Researcher: The target is a putative redox protein, a regulator of disulfide bond formation, from Hyphomicrobiales.

Target sequence: MNFDAELDTLGLQCPLPVLKARKRLGEMPAGAVLCLVSDDPLSAIDVPFFCSEAGHELLSSVTEGSAISFLIRKRP

Starting minibinder: SREATLRELLSVLIGAAESLVARLEARPGEVTEDQIYELEFLVNFGEEALRVVTRLAGGMGPELRSNQARLRRLRAAAEAIRRAQ

Predicted structure:
Amino acid sequence: MNFDAELDTLGLQCPLPVLKARKRLGEMPAGAVLCLVSDDPLSAIDVPFFCSEAGHELLSSVTEGSAISFLIRKRP
Amino acid sequence: SREATLRELLSVLIGAAESLVARLEARPGEVTEDQIYELEFLVNFGEEALRVVTRLAGGMGPELRSNQARLRRLRAAAEAIRRAQ
């Protein structure tokens, strides 16, 4: 799936990946898609939780090795 | 387990928020909007994590009650720091 922006948070620990994603999504237009890349195992819990609370749509999460790539669509 | 992972997440969020409050209170003239935003996010997320883990555990034992008290103090601190700006 294509995305409009990518945010690399490899090496960052909870809560930094979600804090950075929140800031970046705040700068994006509604419906735009952010690809968030994280290798913090807590991201598997933080990111879906953040999307649910913020009203963003978690389109996918794909794990490859220690890294997880999340596709997040900004709320309308 | 999901409950165990959420308890770990809750502990990390509370610890991070407490550390941040301590830093902000030590140097109130150097507090930035980004730091206040981060603190508010940590507290919000911690409160939501507490609610979820309490539901999964079927109630609030002594550890979760202690975490709740810590989050209440953190919320009050975040509000006070925001007002001071």

All structures and binding outcomes here are computed, not measured. What do binder changes T5->W and F45->W do?

Modeller: They are predicted to impair binding. Binder T5 rests against target I45, and binder F45 against target D46 and F49. With both tryptophans, the binder cannot be placed reliably. Crowding is plausible, but either change could be responsible.

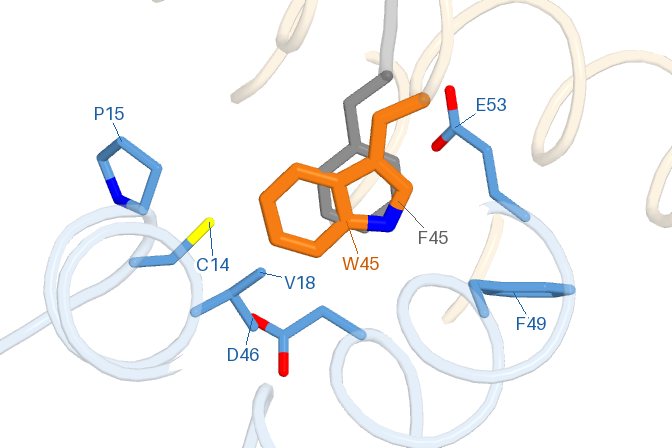
Binder F45->W near target D46 and F49, with the old side chain gray, the new one orange and target residues blue. The close-ups each come from a single predicted structure, whose polar contacts are dashed; the text goes by what most predictions agree on, which may be fewer bonds.

Researcher: What about D34->W with E48->M?

Modeller: Predicted binding is essentially unchanged, so the start remains the incumbent. Binder position 34 trades a salt bridge with target K23 for packing on target L16 and L19. Binder M48 still meets target F49 and E53, without a like charge beside the latter. Gains and losses may cancel.

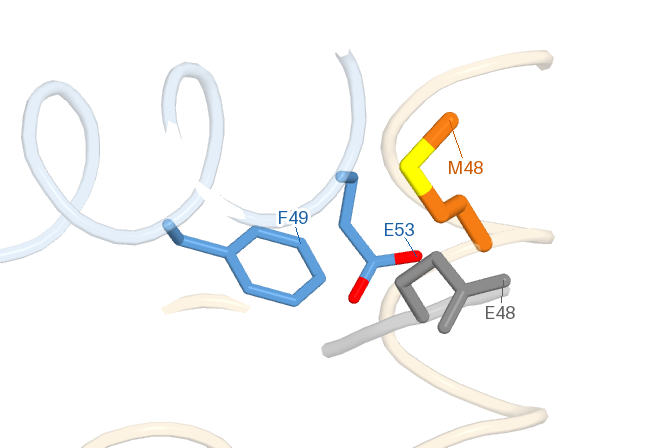
Binder E48->M beside target F49 and E53.

Researcher: And F41->G alone?

Modeller: It ranks worse. F41, on the binder's second helix, lies against target V18, L19, R22 and F50. Glycine leaves no dependable binding arrangement, suggesting that the ring anchors the binder on this largely hydrophobic patch.

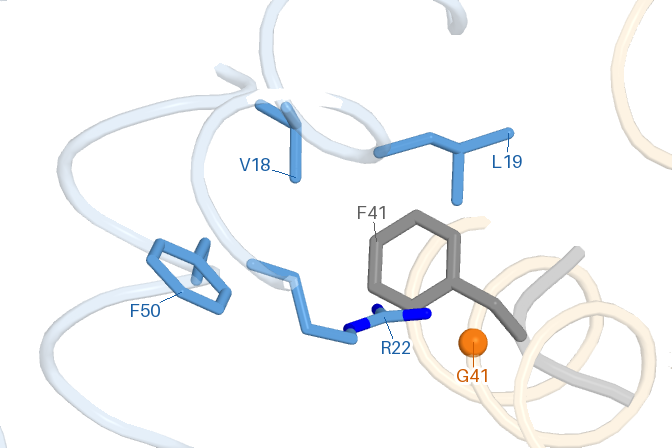
Binder F41->G with target V18, L19, R22 and F50.

Researcher: How do binder L42->F and E48->N fare?

Modeller: They rank about level with the incumbent and are not kept. Binder F42 retains leucine's contact with target P15 and adds target L16. Binder N48 stays on target F49 but leaves target E53. Neither the extra packing nor the charge removal brings an evident net benefit.

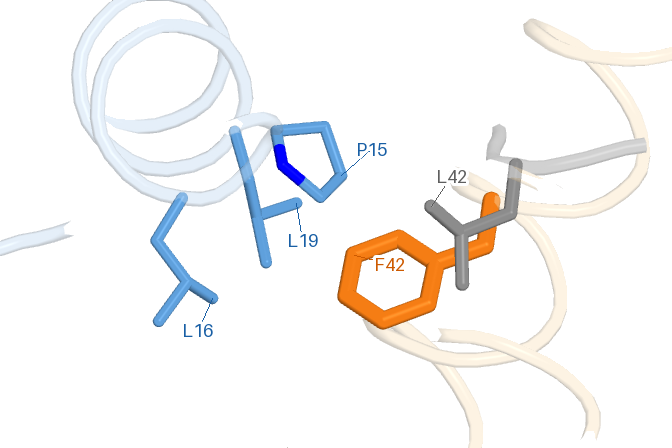
Binder L42->F near target P15, L16 and L19.

Researcher: What if E48->R reverses that charge?

Modeller: Predicted binding is reduced. Binder E48 sits near target E53, so arginine might seem complementary, yet the variant has no trustworthy placement. Perhaps the long, charged side chain fits poorly beside target F49, though the contacts cannot establish that.

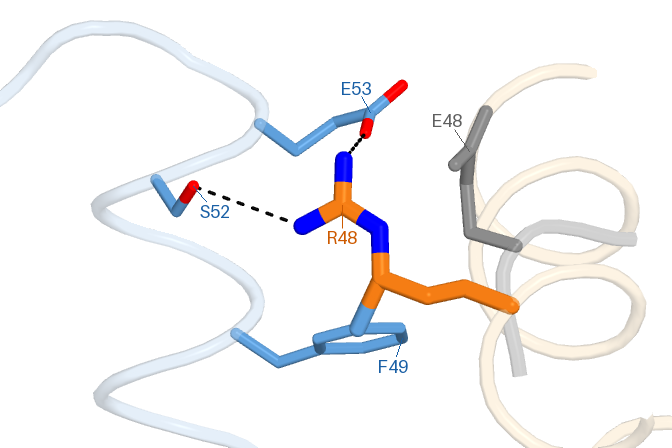
Binder E48->R with target F49, S52 and E53.

Researcher: What happens with L6->F and F41->N?

Modeller: The pair ranks far worse, and its docking is uncertain. Binder L6 only grazes target I45, whereas binder F41 covers the patch around target V18 and L19. Small, polar asparagine probably cannot replace that ring, although the change at position 6 may contribute.

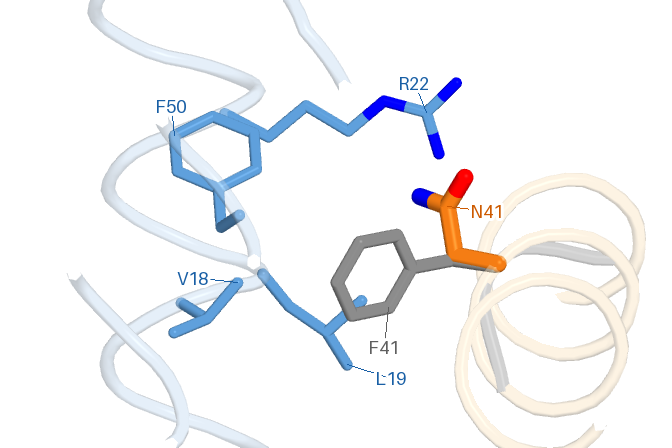
Binder F41->N near target V18, L19, R22 and F50, with the variant overlaid on the earlier pose.

Researcher: And E38->R?

Modeller: It is predicted to impair binding severely. Binder E38 hardly touches target L19, yet arginine leaves no convincing pose. That faint contact does not explain the loss; positive charge may be unwelcome near the target helix bearing R22 and K23.

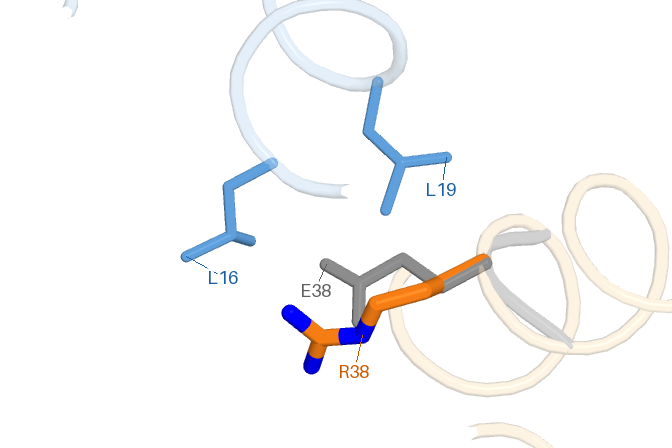
Binder E38->R near target L16 and L19, with the variant overlaid on the earlier pose.

Researcher: What do E8->F and N44->E give?

Modeller: Predicted binding is greatly improved, and this becomes the incumbent. On the first helix, binder F8 covers target L42 and I45, where glutamate packs only on the former. Binder position 44, previously without a stable partner, forms a salt bridge with target R22. Hydrophobic burial and charge pairing could both help, even as binder D34 loses its bridge to target K23.

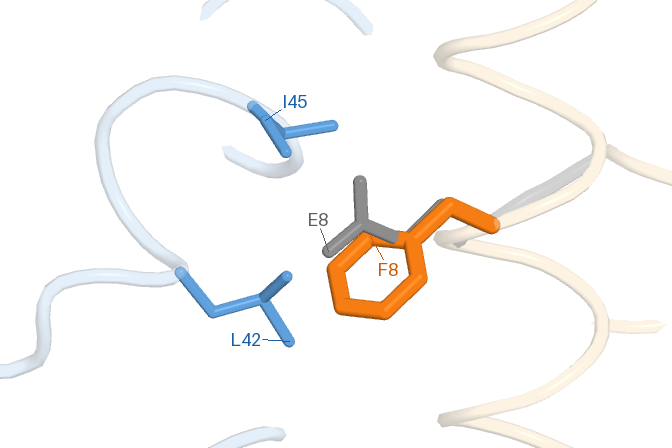
Binder E8->F beside target L42 and I45, with the old binder overlaid on the new pose.

Researcher: From there, what about V12->K with Y37->M?

Modeller: That ranks far worse. Binder K12 keeps valine's contact with target L42 and reaches target C14, but brings charge to a nonpolar spot. Binder M37 gives up tyrosine's packing on target L19 and K23. Binder F8 and L9 also lose target I45, so the cost may be spread across both helices.

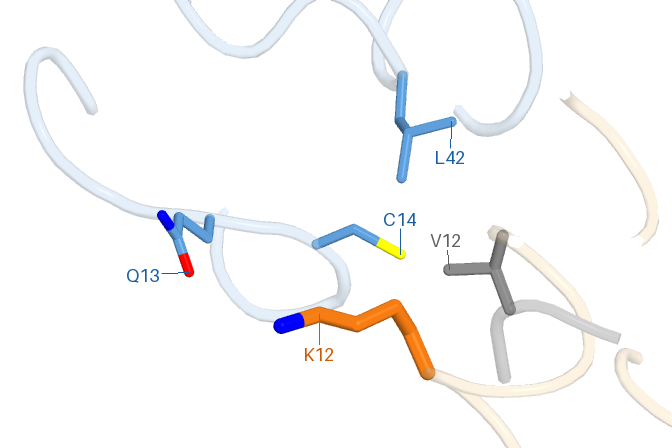
Binder V12->K with target Q13, C14 and L42.

Researcher: How about L9->R and E38->M?

Modeller: Predicted binding is sharply reduced, and the binder shifts. Binder L9 nestles among target L42, I45, D46 and F49; arginine keeps only the first and hydrogen-bonds to target Q13. Binder position 38 moves from target P15 and L16 to L19. Losing leucine's packing is a likely cause, though it is not isolated.

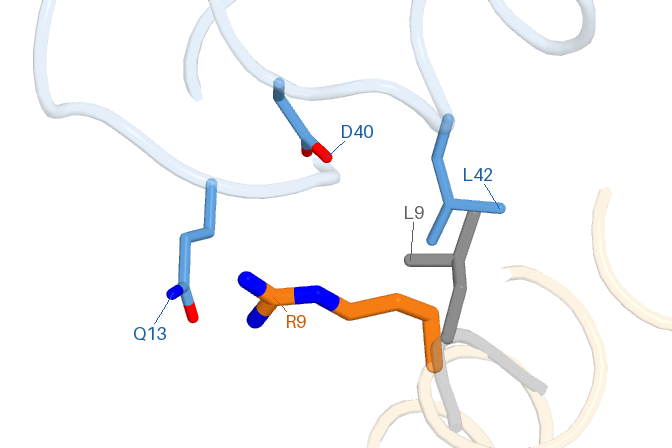
Binder L9->R near target Q13, D40 and L42, with the old binder overlaid on the new pose.

Researcher: What does F45->R do alone?

Modeller: It ranks far worse. Binder F45 contacts target V18, D46, F49 and F50. Arginine gains a salt bridge and a backbone hydrogen bond with target D46, but loses both aromatic partners. Charge pairing apparently cannot repay the lost ring packing.

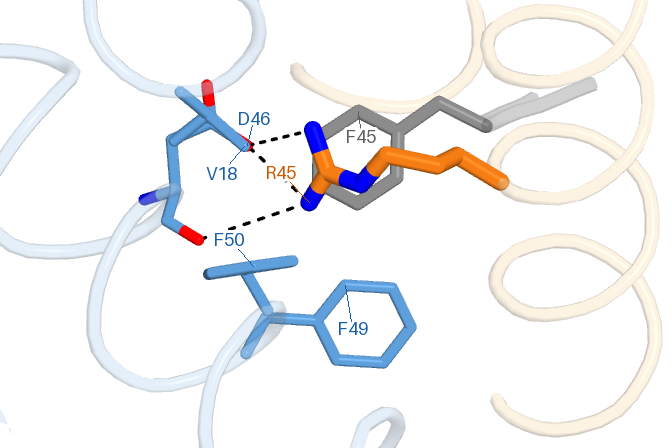
Binder F45->R among target V18, D46, F49 and F50.

Researcher: And V21->L with F41->G?

Modeller: They are predicted to impair binding greatly. Binder position 21 has no lasting target contact either way. Binder G41 merely brushes target L19, where phenylalanine spans target P15, V18, L19 and R22. The missing ring is the likelier cause, since that change also ranks worse alone.

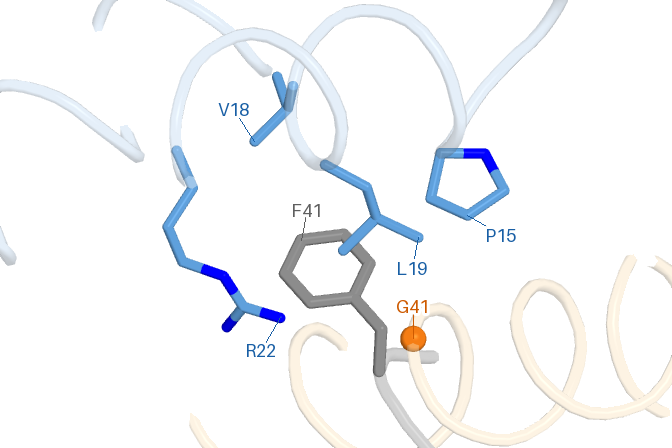
Binder F41->G with target P15, V18, L19 and R22.

Researcher: What about two tyrosines, L9->Y and F41->Y?

Modeller: Predicted binding is reduced. Both hydrogen-bond to target D46, but binder position 9 loses target L42 and position 41 loses target R22. Binder F45 also comes off target V18 and D46. Accommodating the hydroxyls may cost more packing than their bonds are worth.

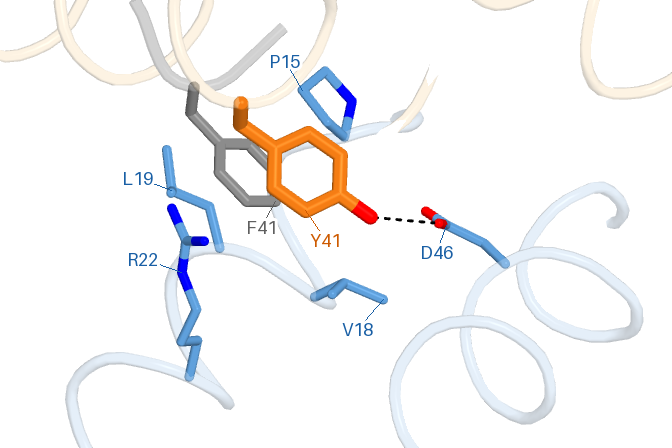
Binder F41->Y near target P15, V18, L19, R22 and D46.

Researcher: How does E48->A compare?

Modeller: It ranks better and is carried forward. Binder A48 touches target F49 just as glutamate does, so the contacts do not explain the gain. Small size may matter beyond charge removal, since the earlier methionine and asparagine variants, each with a second change, rank level.

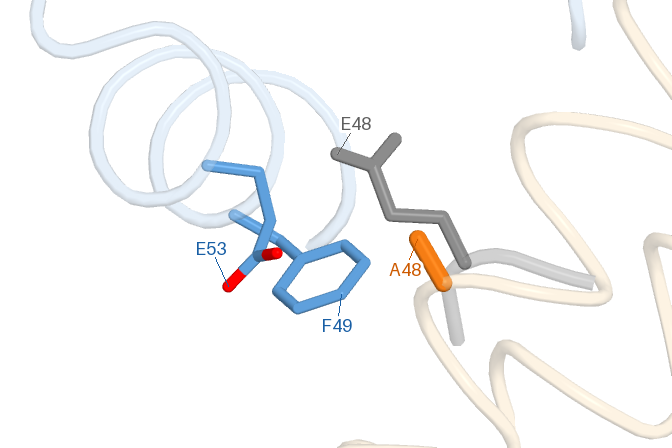
Binder E48->A beside target F49 and E53.

Researcher: What about L9->Y with D34->E?

Modeller: Predicted binding is about unchanged, and the incumbent stays. Binder Y9 holds target I45, D46 and F49 but not L42, while neither acid at binder position 34 has a steady partner. Tyrosine seems tolerated at position 9.

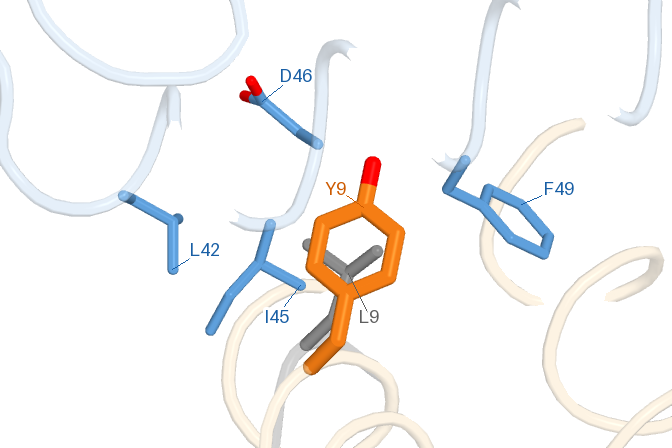
Binder L9->Y among target L42, I45, D46 and F49.

Researcher: And L9->Y with F45->R?

Modeller: This variant ranks worse. Binder Y9 adds a hydrogen bond to target D46, but binder R45 retains only target F49 from phenylalanine's partners. Given tyrosine's apparent tolerance and arginine's earlier result alone, position 45 probably accounts for the loss.

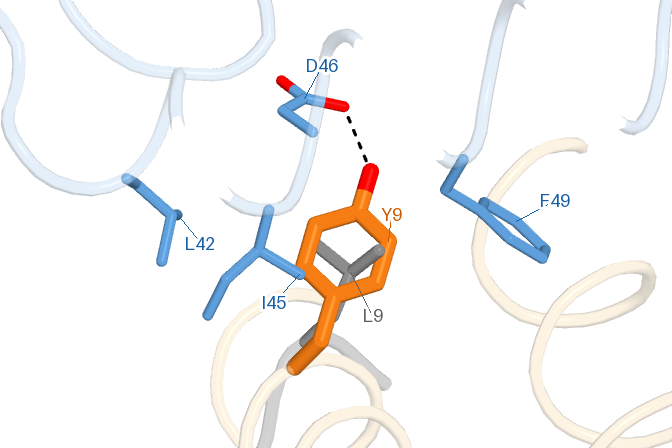
Binder L9->Y with target L42, I45, D46 and F49.

Researcher: What comes of A16->K and Y37->E?

Modeller: They are predicted to improve binding, and both join the incumbent. Where alanine makes no consistent contact, binder K16 reaches target loop residue C14 and hydrogen-bonds to its backbone. Binder E37 exchanges tyrosine's packing on target L19 and K23, and its hydrogen bond to target R22, for a salt bridge with that lysine. Either new polar link could supply the gain.

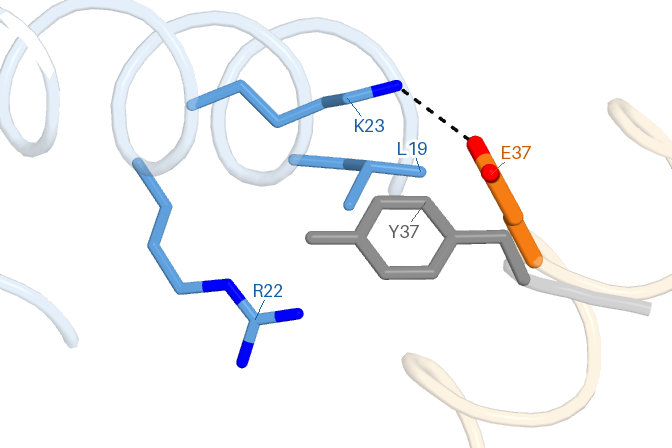
Binder Y37->E near target L19, R22 and K23.

Researcher: How do E38->L and F45->K fare?

Modeller: Predicted binding is reduced. Binder L38 keeps target P15 but loses L16. Binder K45 pairs with target D46 while surrendering the ring's packing on target V18, F49 and F50. This resembles the arginine result, though both changes may contribute.

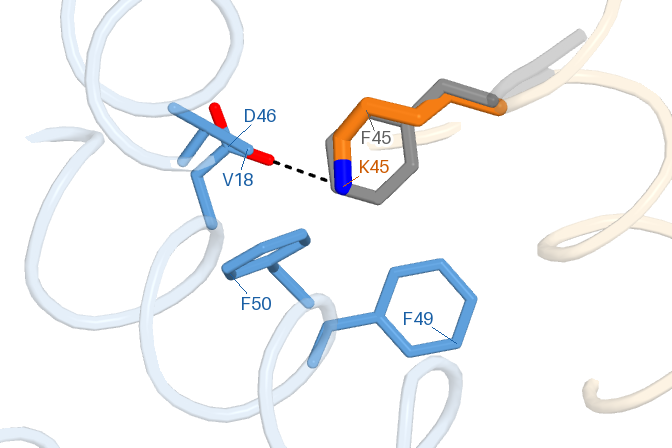
Binder F45->K among target V18, D46, F49 and F50.

Researcher: Which design ranks best overall?

Modeller: The one carrying E8->F, A16->K, Y37->E, N44->E and E48->A. It ranks far better than the start, with a confidently predicted interface.

Final sequence: SREATLRFLLSVLIGKAESLVARLEARPGEVTEDQIEELEFLVEFGEAALRVVTRLAGGMGPELRSNQARLRRLRAAAEAIRRAQ

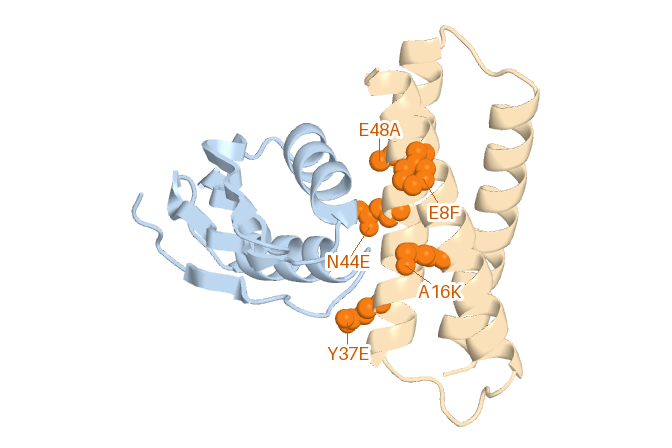
The final complex, with the target pale blue, the binder pale orange and side chains that differ from the start as orange spheres.

Researcher: What does this target want from a binder?

Modeller: The predictions favor a hydrophobic center built on two binder phenylalanines: F41 against target P15, V18, L19 and R22, and F45 against target V18, D46, F49 and F50. On the first helix, nonpolar binder F8, L9 and V12 cover the area around target L42 and I45. A small alanine suits binder position 48, beside target F49.

Around that center, they favor binder glutamates at 44 and 37, facing target R22 and K23, and a binder lysine at 16 reaching the backbone of target C14. These, like binder F8, are supported only as parts of paired changes.

They disfavor removing the ring at binder position 41, positive charge at 45, and arginine at 38 or 48. Positive charge at binder positions 9 and 12 is also suspect, on paired evidence. A new salt bridge or hydrogen bond appears to be a poor trade when it costs central hydrophobic packing.